Client: What is the target, and how does the starting design sit on it?

Consultant: The target is bacterial nitrogen regulatory protein P-II, and the design is an 86-residue helical minibinder. Every structure and outcome here is computed rather than measured.

Client: The target sequence is: MKKIEAIIRSSHFYPVKDALHKIGIDFFTFQDVKGVGNQKSEKTIYRGQEYDLGSIARTKITIVASNDSVDEIINAILCSARTGEIGDGKIFISPIEQAIRIRSGERDITAL

The starting binder is: NKLSEKAREKALEIFAELIEANKGNKEDVREIKGYKESFLMAYDRGDASSLLYLLKNLIDEFGNDPEIRKKLIELFFDIKEEAESQ

Co-folded model of the target and the binder:
């Protein structure tokens, strides 16, 4: 099993959600995250003082899936989230040793 | 689970105002158009929770004009109330 963490533009949340739905991925978590980086790196100058008035709003999507599904999920996210501009985000893949459904105690693939 | 056309039309007007207000920044216009596309897709699916999530992030990124921010907050609660009444 793998954990897929995708940091995407919040503006592209629904195209990504829809792309995941079309490949049968209907259960995942998402959360607001703030980033520090090149996008919105320009500071606002007001009355001779520099201000950082904007945070970078991004969405982190977390999916745990079987190894066989990882490439399909990555492609769905890439195709729906990519603009070609700086700030498109990143996908992180990590192994998951075990998944456990709290309600039933089911383990691994049956816990998903 | 169908949301009204009234809130959808209000949203389209607000997106047009946002695009006009940000027309001097191509990257910002692109982001706002992305939010508009996401919003309309979620609206057509009746996905109120996604609509509220998108509006929250839109307000955070582009809600610095007080008049536009007020309209966005009103739209947020219009959709929330409509969804809760269904």
């Amino acid at each position: 099993m793998k954990k897929i963490e995708a940091i995407i533009r919040s503006s592209h949340f629904y195209p990504v959600k829809d792309a995941l739905h079309k490949i049968g991925i209907d259960f995942f978590t998402f959360q607001d995250v703030k980033g520090v980086g090149n996008q919105k790196s320009e500071k606002t100058i007001y009355r001779g003082q520099e201000y950082d008035l904007g945070s970078i709003a991004r969405t982190k999507i977390t999916i745990v899936a079987s190894n066989d599904s990882v490439d399909e999920i990555i492609n769905a996210i890439l195709c729906s989230a990519r603009t070609g501009e700086i700030g498109d985000g990143k996908i992180f893949i990590s192994p998951i040793e075990q998944a456990i459904r709290i309600r039933s105690g089911e383990r691994d693939i049956t816990a998903l | 689970n169908k949301l009204s056309e009234k809130a959808r039309e209000k949203a389209l007007e607000i997106f047009a105002e946002l695009i006009e207000a940000n027309k001097g920044n191509k990257e910002d216009v692109r982001e706002i158009k992305g939010y508009k596309e996401s919003f309309l897709m979620a609206y057509d699916r009746g996905d109120a929770s996604s609509l509220l999530y998108l509006l929250k992030n839109l307000i955070d990124e582009f809600g610095n004009d007080p008049e536009i921010r007020k309209k966005l907050i009103e739209l947020f609660f219009d959709i929330k109330e409509e969804a809760e009444s269904q």

Consultant: Helices 2 and 3 of the binder form most of the interface. Binder S38, M41, A42, K-free R45, D47 and S50 surround target Y14, with R45 and D47 also forming salt bridges to target D18 and K17. Binder E31 and Y35 meet the target loop from R9 to S11. Binder Y53 lies against target F13, F30, D32 and T59, while binder K56 and N57 also reach that aspartate.

Client: The first step on the binder is R45K+E81K. Does the prediction say it helps or harms binding?

Consultant: It helps, and this becomes the parent sequence, the best design so far, on which further replacements are made. Like arginine, K45 rests against target Y14 and pairs with target D18. Position 81, in helix 4, has no lasting target contact either way. These contacts don't explain the gain or assign it to either replacement.

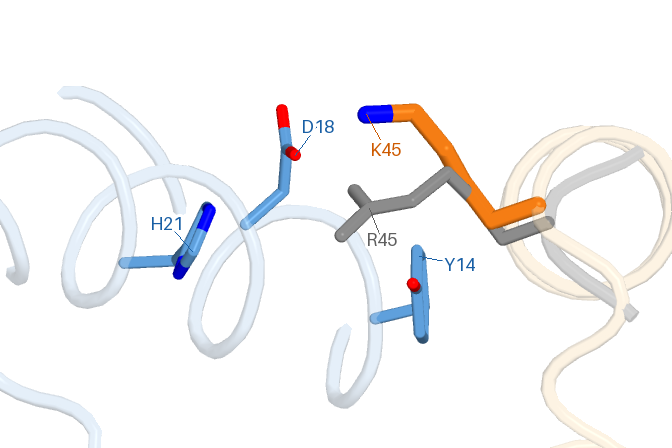
R45K near target Y14, D18 and H21, with the old side chain gray, the new one orange and target residues blue. Only one of the repeated predictions is pictured each time, with dashes for its possible hydrogen bonds; a bond that most other predictions lack is treated as absent in the text.

Client: Suppose S38K+K45V were present. Would the modelled binder be poorer?

Consultant: Yes, far poorer, with no reliable placement on the target. Binder S38 hydrogen-bonds to the backbone of target S11 and Y14, where a long lysine probably has little room. Valine at 45 cannot keep the salt bridge to target D18. Either could be responsible.

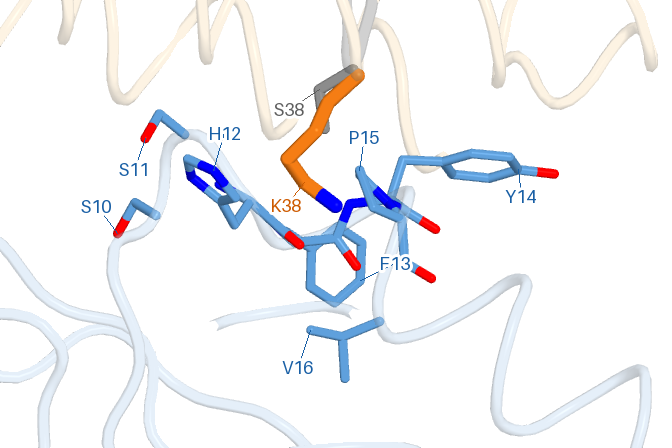
S38K overlaid on the parent's pose, beside target S10 through V16.

Client: Is E31D+D47E predicted to make the binder stickier?

Consultant: No, less sticky. The shorter D31 hydrogen-bonds to target S11 but loses the salt bridge to target R9. In the binder's loop, E47 keeps its pairing with target K17 and gains a hydrogen bond to target Y14. However, binder S38 and K45 lose contacts with that tyrosine, and binder S50 loses its bond to target K17. Keeping the charges apparently does not preserve the fit.

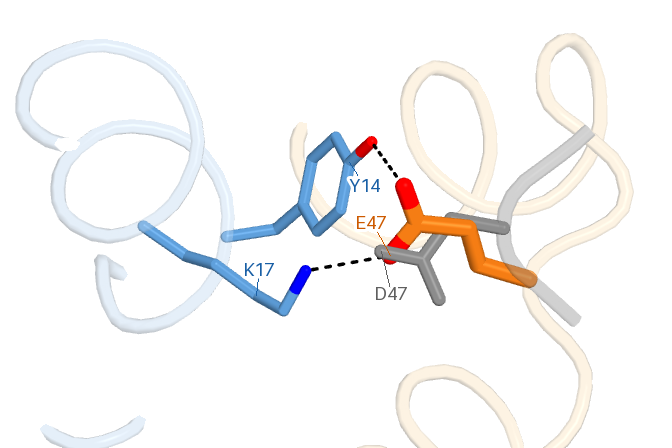
D47E with target Y14 and K17.

Client: Tell me plainly whether E31F helps or harms predicted binding.

Consultant: It harms it badly. Phenylalanine lies against target R9, but offers neither glutamate's salt bridge there nor its hydrogen bond to target S11. Binder S38 also loses its bond to the target Y14 backbone. This spot seems to need polar partners.

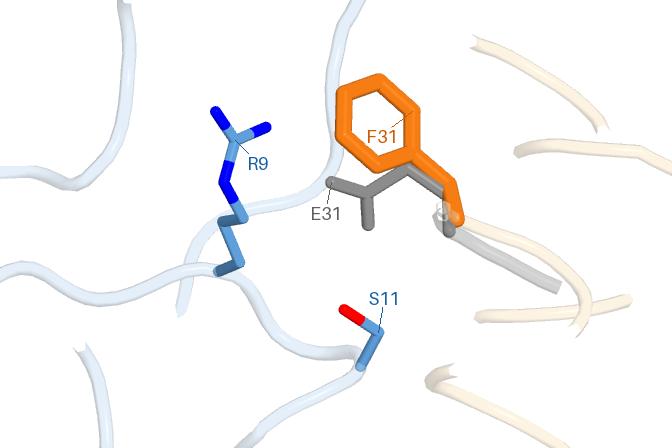
E31F with target R9 and S11.

Client: With S50Q+N57Q, would you expect a poorer binder?

Consultant: Yes, a much poorer one, and no dependable pose emerges. In helix 3, binder S50 sits against target Y14 and bonds to K17, while binder N57 touches target S10 and bonds to D32. Both replacements stay polar but grow longer, so crowding is plausible at either site.

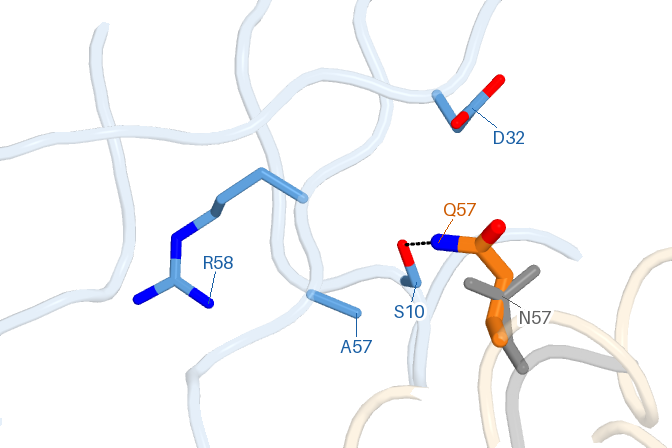
N57Q with target S10, D32, A57 and R58.

Client: Does Y35F make the modelled binder stickier?

Consultant: No, about equally sticky, and the parent sequence stays. Either ring rests on target S10 and S11, suggesting that the hydroxyl contributes little.

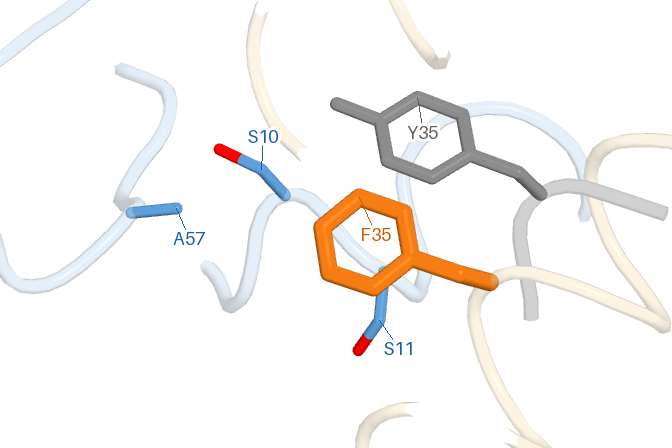
Y35F with target S10, S11 and A57.

Client: Is D28H+E31T+S50L expected to help or harm binding?

Consultant: It harms it greatly. Binder position 28 has no stable contact before or after. T31 only grazes target R9 and S11, giving up both polar bonds. L50 presses against target F13 and Y14 but cannot hydrogen-bond to K17. The binder shifts, losing the bridge from its D47 to target K17 and bringing its K56 near the like-charged target K34. The added hydrophobic contact apparently cannot offset all this.

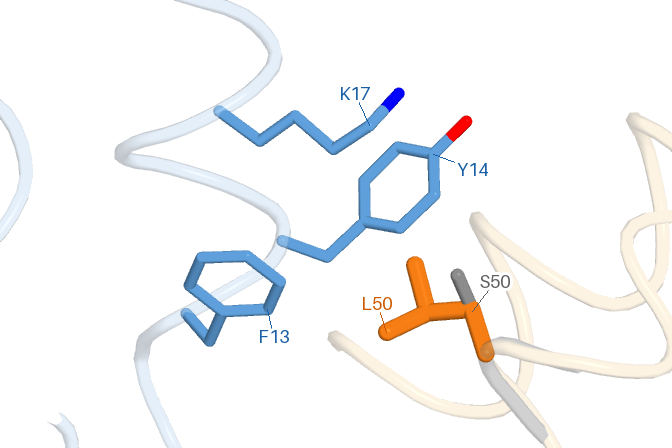
S50L with target F13, Y14 and K17, the old binder overlaid on the new pose.

Client: Suppose E31D came alone. Would predicted binding be poorer?

Consultant: Yes, poorer. This time D31 keeps the salt bridge to target R9 but loses the hydrogen bond to target S11, and binder S38 again parts from the target Y14 backbone. Together with the earlier aspartate variant, this suggests that glutamate's extra carbon lets it reach both partners at once.

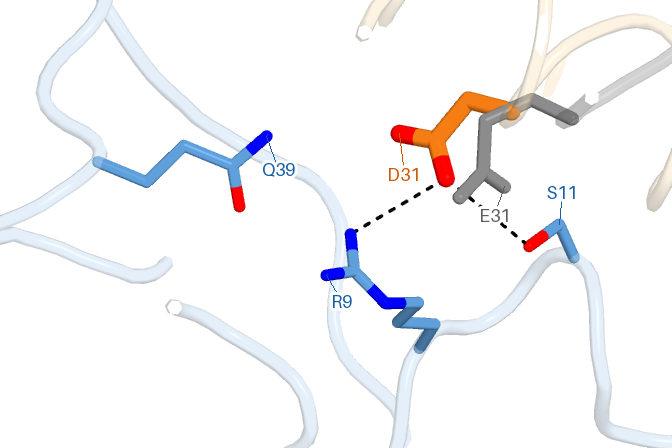
E31D with target R9, S11 and Q39.

Client: Should M41V+A42R+K45R make the binder stickier?

Consultant: No, far less sticky in the prediction, which cannot settle on a pose. Binder M41 spans target Y14, P15 and D18, a reach valine probably lacks. Binder A42 lies against target Y14, where arginine may be too bulky. R45 merely restores the starting residue, so the other two are likelier causes.

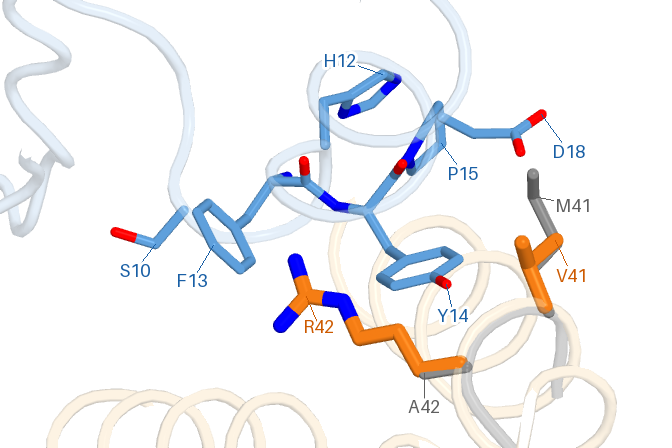
M41V+A42R overlaid on the parent's pose, near target F13, Y14, P15 and D18.

Client: Does A42I+S50E+L54F help or harm binding in the model?

Consultant: It harms it severely, leaving no trustworthy pose. Binder A42 and S50 both touch target Y14, and binder L54 just brushes target S10, F13 and Y14. All three grow, which may overfill the space around the target's rings, though their effects cannot be separated.

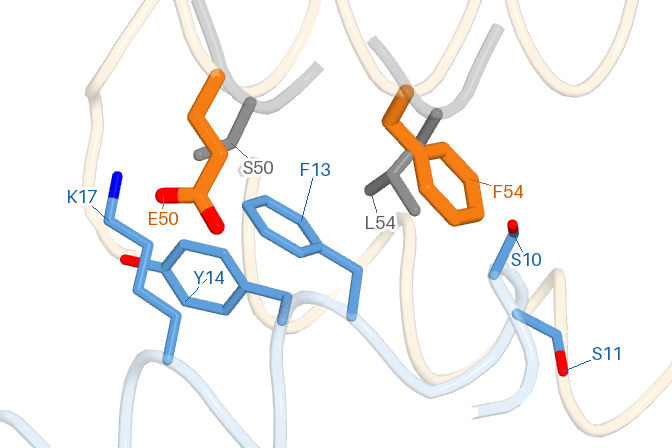
A42I+S50E+L54F at positions 50 and 54, overlaid on the parent's pose near target S10, F13, Y14 and K17.

Client: If Y53I were present, would the binder be predicted to do worse?

Consultant: Yes, far worse, with no convincing position on the target. Binder Y53 covers target F13, F30, D32 and T59 and hydrogen-bonds to the last two. Isoleucine remains hydrophobic but lacks both the broad ring and the hydroxyl. This lone replacement marks the tyrosine as a likely anchor.

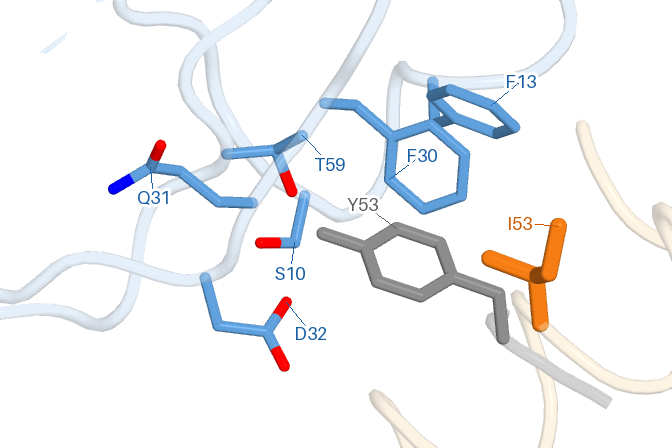
Y53I with target F13, F30, D32 and T59.

Client: Does S50G make the binder stickier, as computed?

Consultant: No, much less sticky. Glycine gives up serine's contact with target Y14 and its hydrogen bond to target K17, and binder S38 loses a backbone bond too. It may also loosen helix 3. Crowding cannot explain this one, so serine seems to contribute something of its own.

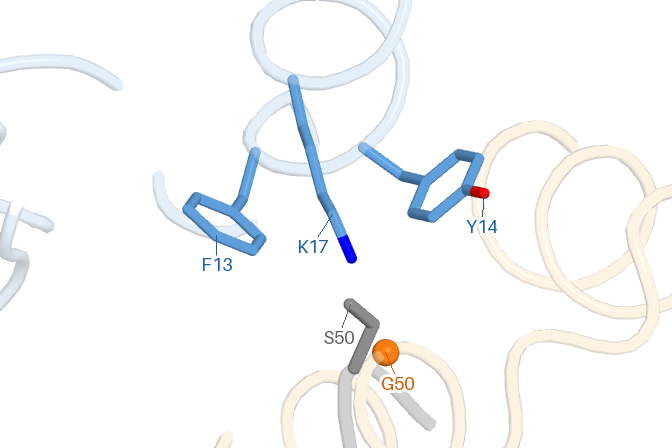
S50G with target F13, Y14 and K17.

Client: Tell me whether G34A is predicted to help or harm.

Consultant: It helps, and joins the parent sequence. Both residues only skim target S11 and H12, so the contacts offer no explanation. Alanine favors a helix more than glycine does, and may steady helix 2, which carries much of the interface.

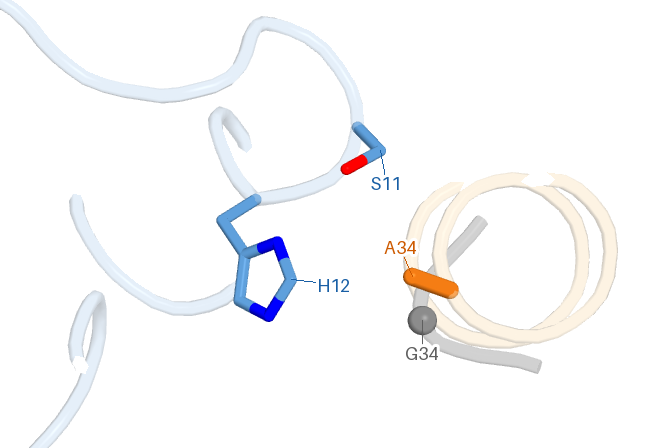
G34A with target S11 and H12.

Client: Suppose we had N57K+D60Y. Would the modelled binder be poorer?

Consultant: Yes, far poorer. Binder K57 still touches target S10 and trades asparagine's hydrogen bond to target D32 for a salt bridge. Binder Y60 reaches target A57, whereas D60 has no regular contact. But the binder shifts, so these larger side chains may gain their contacts at the expense of the overall fit.

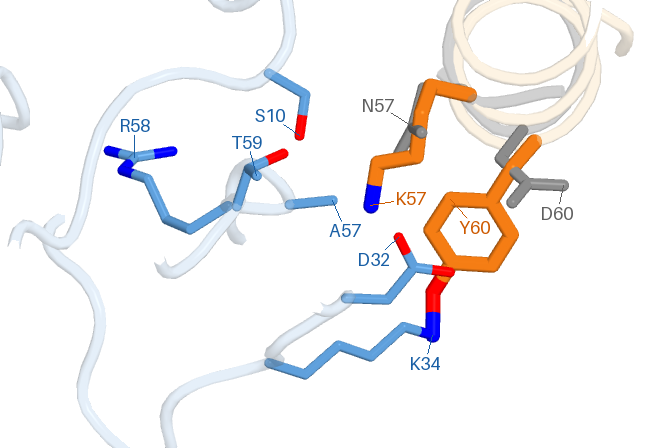
N57K+D60Y with target S10, D32, K34 and A57.

Client: Is N57I+D60E+F77D expected to make it stickier?

Consultant: Yes, stickier, and all three enter the parent sequence. Binder I57 lies against target S10 and D32, giving up asparagine's hydrogen bond. The longer E60 forms a salt bridge to target K34, despite nearing the like-charged target D32. Position 77 in helix 4 stays out of contact. Binder L54 now rests on target F13 and binder D47 bonds to target Y14, although binder Y53 loses its bond to target D32. Closer packing and the new bridge may outweigh the losses, but no single replacement can take the credit.

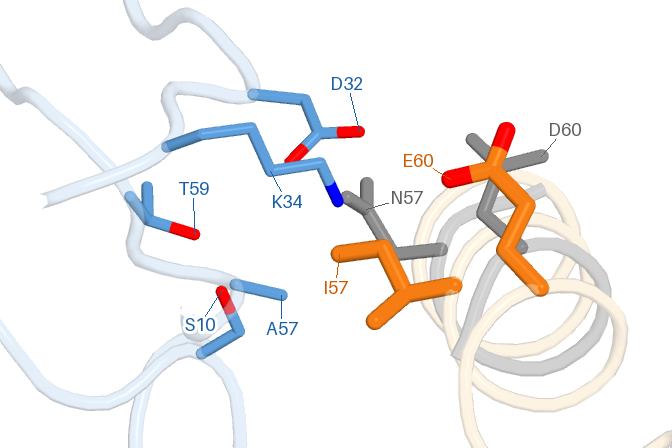
N57I+D60E with target S10, D32, K34, A57 and T59.

Client: Does S38T+K45R+E61R help or harm predicted binding?

Consultant: It harms it greatly. Binder T38 keeps the bond to the target Y14 backbone but only presses against target S11. R45 makes the same contacts as lysine. R61 loses glutamate's bridge to target K34 and its contact with target A57. Binder E31 also loses both polar bonds. Threonine's extra methyl may displace helix 2, and the charge reversal at 61 could contribute too.

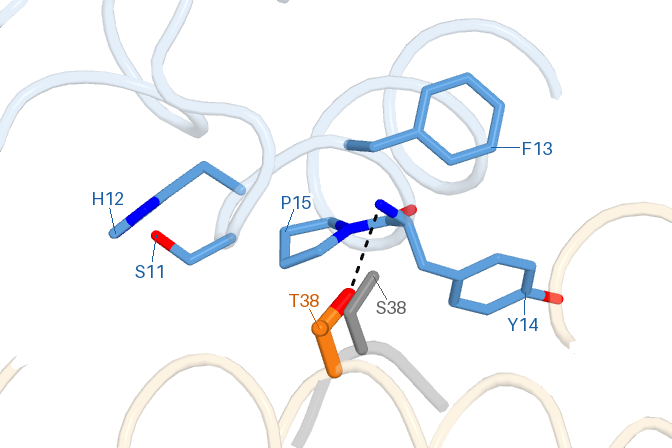
S38T with target S11, H12, F13, Y14 and P15.

Client: Would R30H+L54D give a poorer binder in the prediction?

Consultant: Yes, much poorer. Binder H30 loses only a glancing contact with target E85. Binder D54 replaces leucine's packing against target F13 with faint contacts to that ring and S10. Binder S38, D47 and E60 each lose a polar bond as well. A charge beside an aromatic surface is the likelier problem, though it is not tested alone.

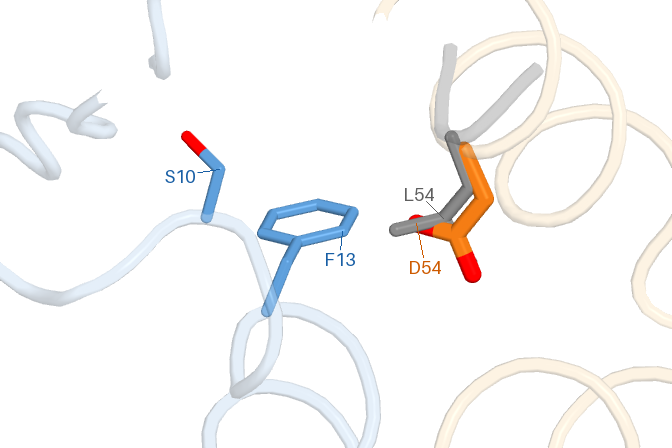
L54D with target S10 and F13.

Client: Does Y35Q+A42V+S50D make the modelled binder stickier?

Consultant: No, far less sticky, and its placement becomes uncertain. Binder Q35 removes the ring lying on target S10 and S11, while V42 adds bulk beside target Y14. Binder D50 could in principle pair with target K17, but puts a charge against that tyrosine and near binder D47. Any of these could be at fault.

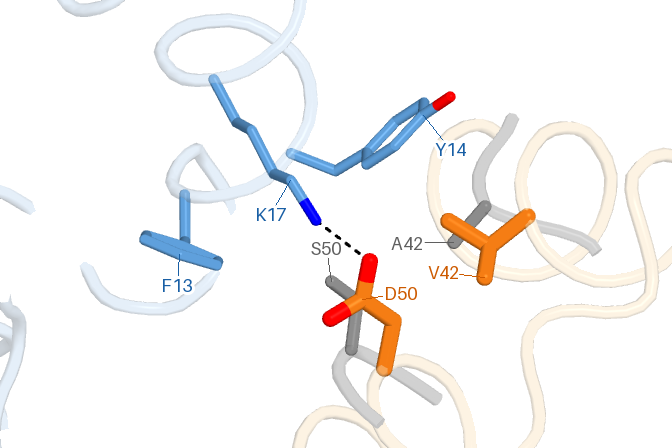
S50D+A42V with target F13, Y14 and K17.

Client: Is D47G+E60K predicted to help or harm?

Consultant: It harms binding. Binder G47 loses aspartate's contacts with target Y14 and K17, and binder S50 loses its bond to that lysine too. Binder K60 swaps a bridge to target K34 for one to target D32, and binder L54 slips off target F13. The new pairing apparently cannot compensate.

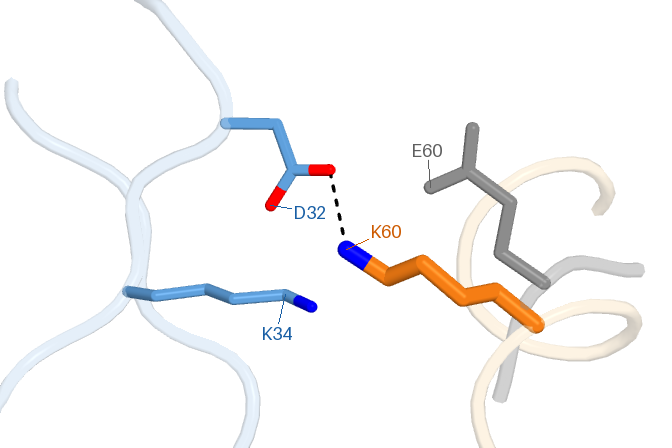
E60K with target D32 and K34.

Client: Which design comes out best overall?

Consultant: The one carrying G34A+K-for-R at 45, together with N57I+D60E+F77D+E81K. It is predicted to bind far better than the start, with a confidently modelled interface.

Its sequence is: NKLSEKAREKALEIFAELIEANKGNKEDVREIKAYKESFLMAYDKGDASSLLYLLKILIEEFGNDPEIRKKLIELFDDIKKEAESQ

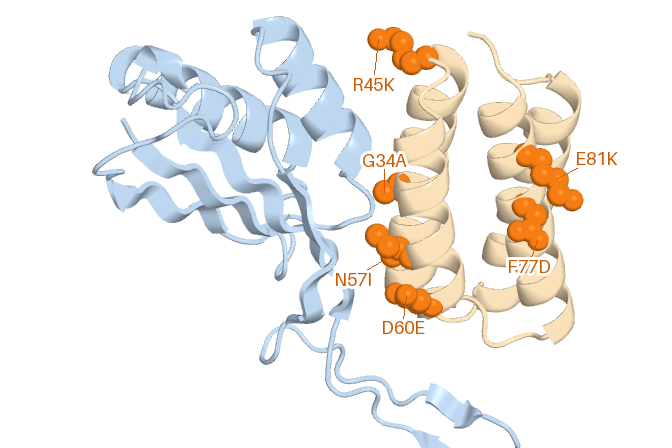
The whole final complex, with the target pale blue, the binder pale orange and side chains that differ from the start as orange spheres.

Client: So what does this target want from a binder?

Consultant: The predictions favor a close fit around target Y14: small binder residues S38, A42 and S50, a long M41, and K45 and D47 to meet target D18 and K17. They favor binder Y53 across target F13, F30 and T59, and binder E31 reaching both target R9 and S11. The single replacements give the firmest evidence for E31, S50 and Y53.

Binder position 35 accepts either tyrosine or phenylalanine, and alanine is preferred to glycine at 34. With less certainty, since they change in combinations, the predictions favor hydrophobic L54 and I57 near target F13 and S10, and glutamates at binder 60 and 61 facing target K34.

They argue against enlarging the small residues around target Y14, stripping binder S50 to glycine, shortening E31 or removing its charge, replacing Y53 with isoleucine, or accepting a new salt bridge that costs the surrounding fit.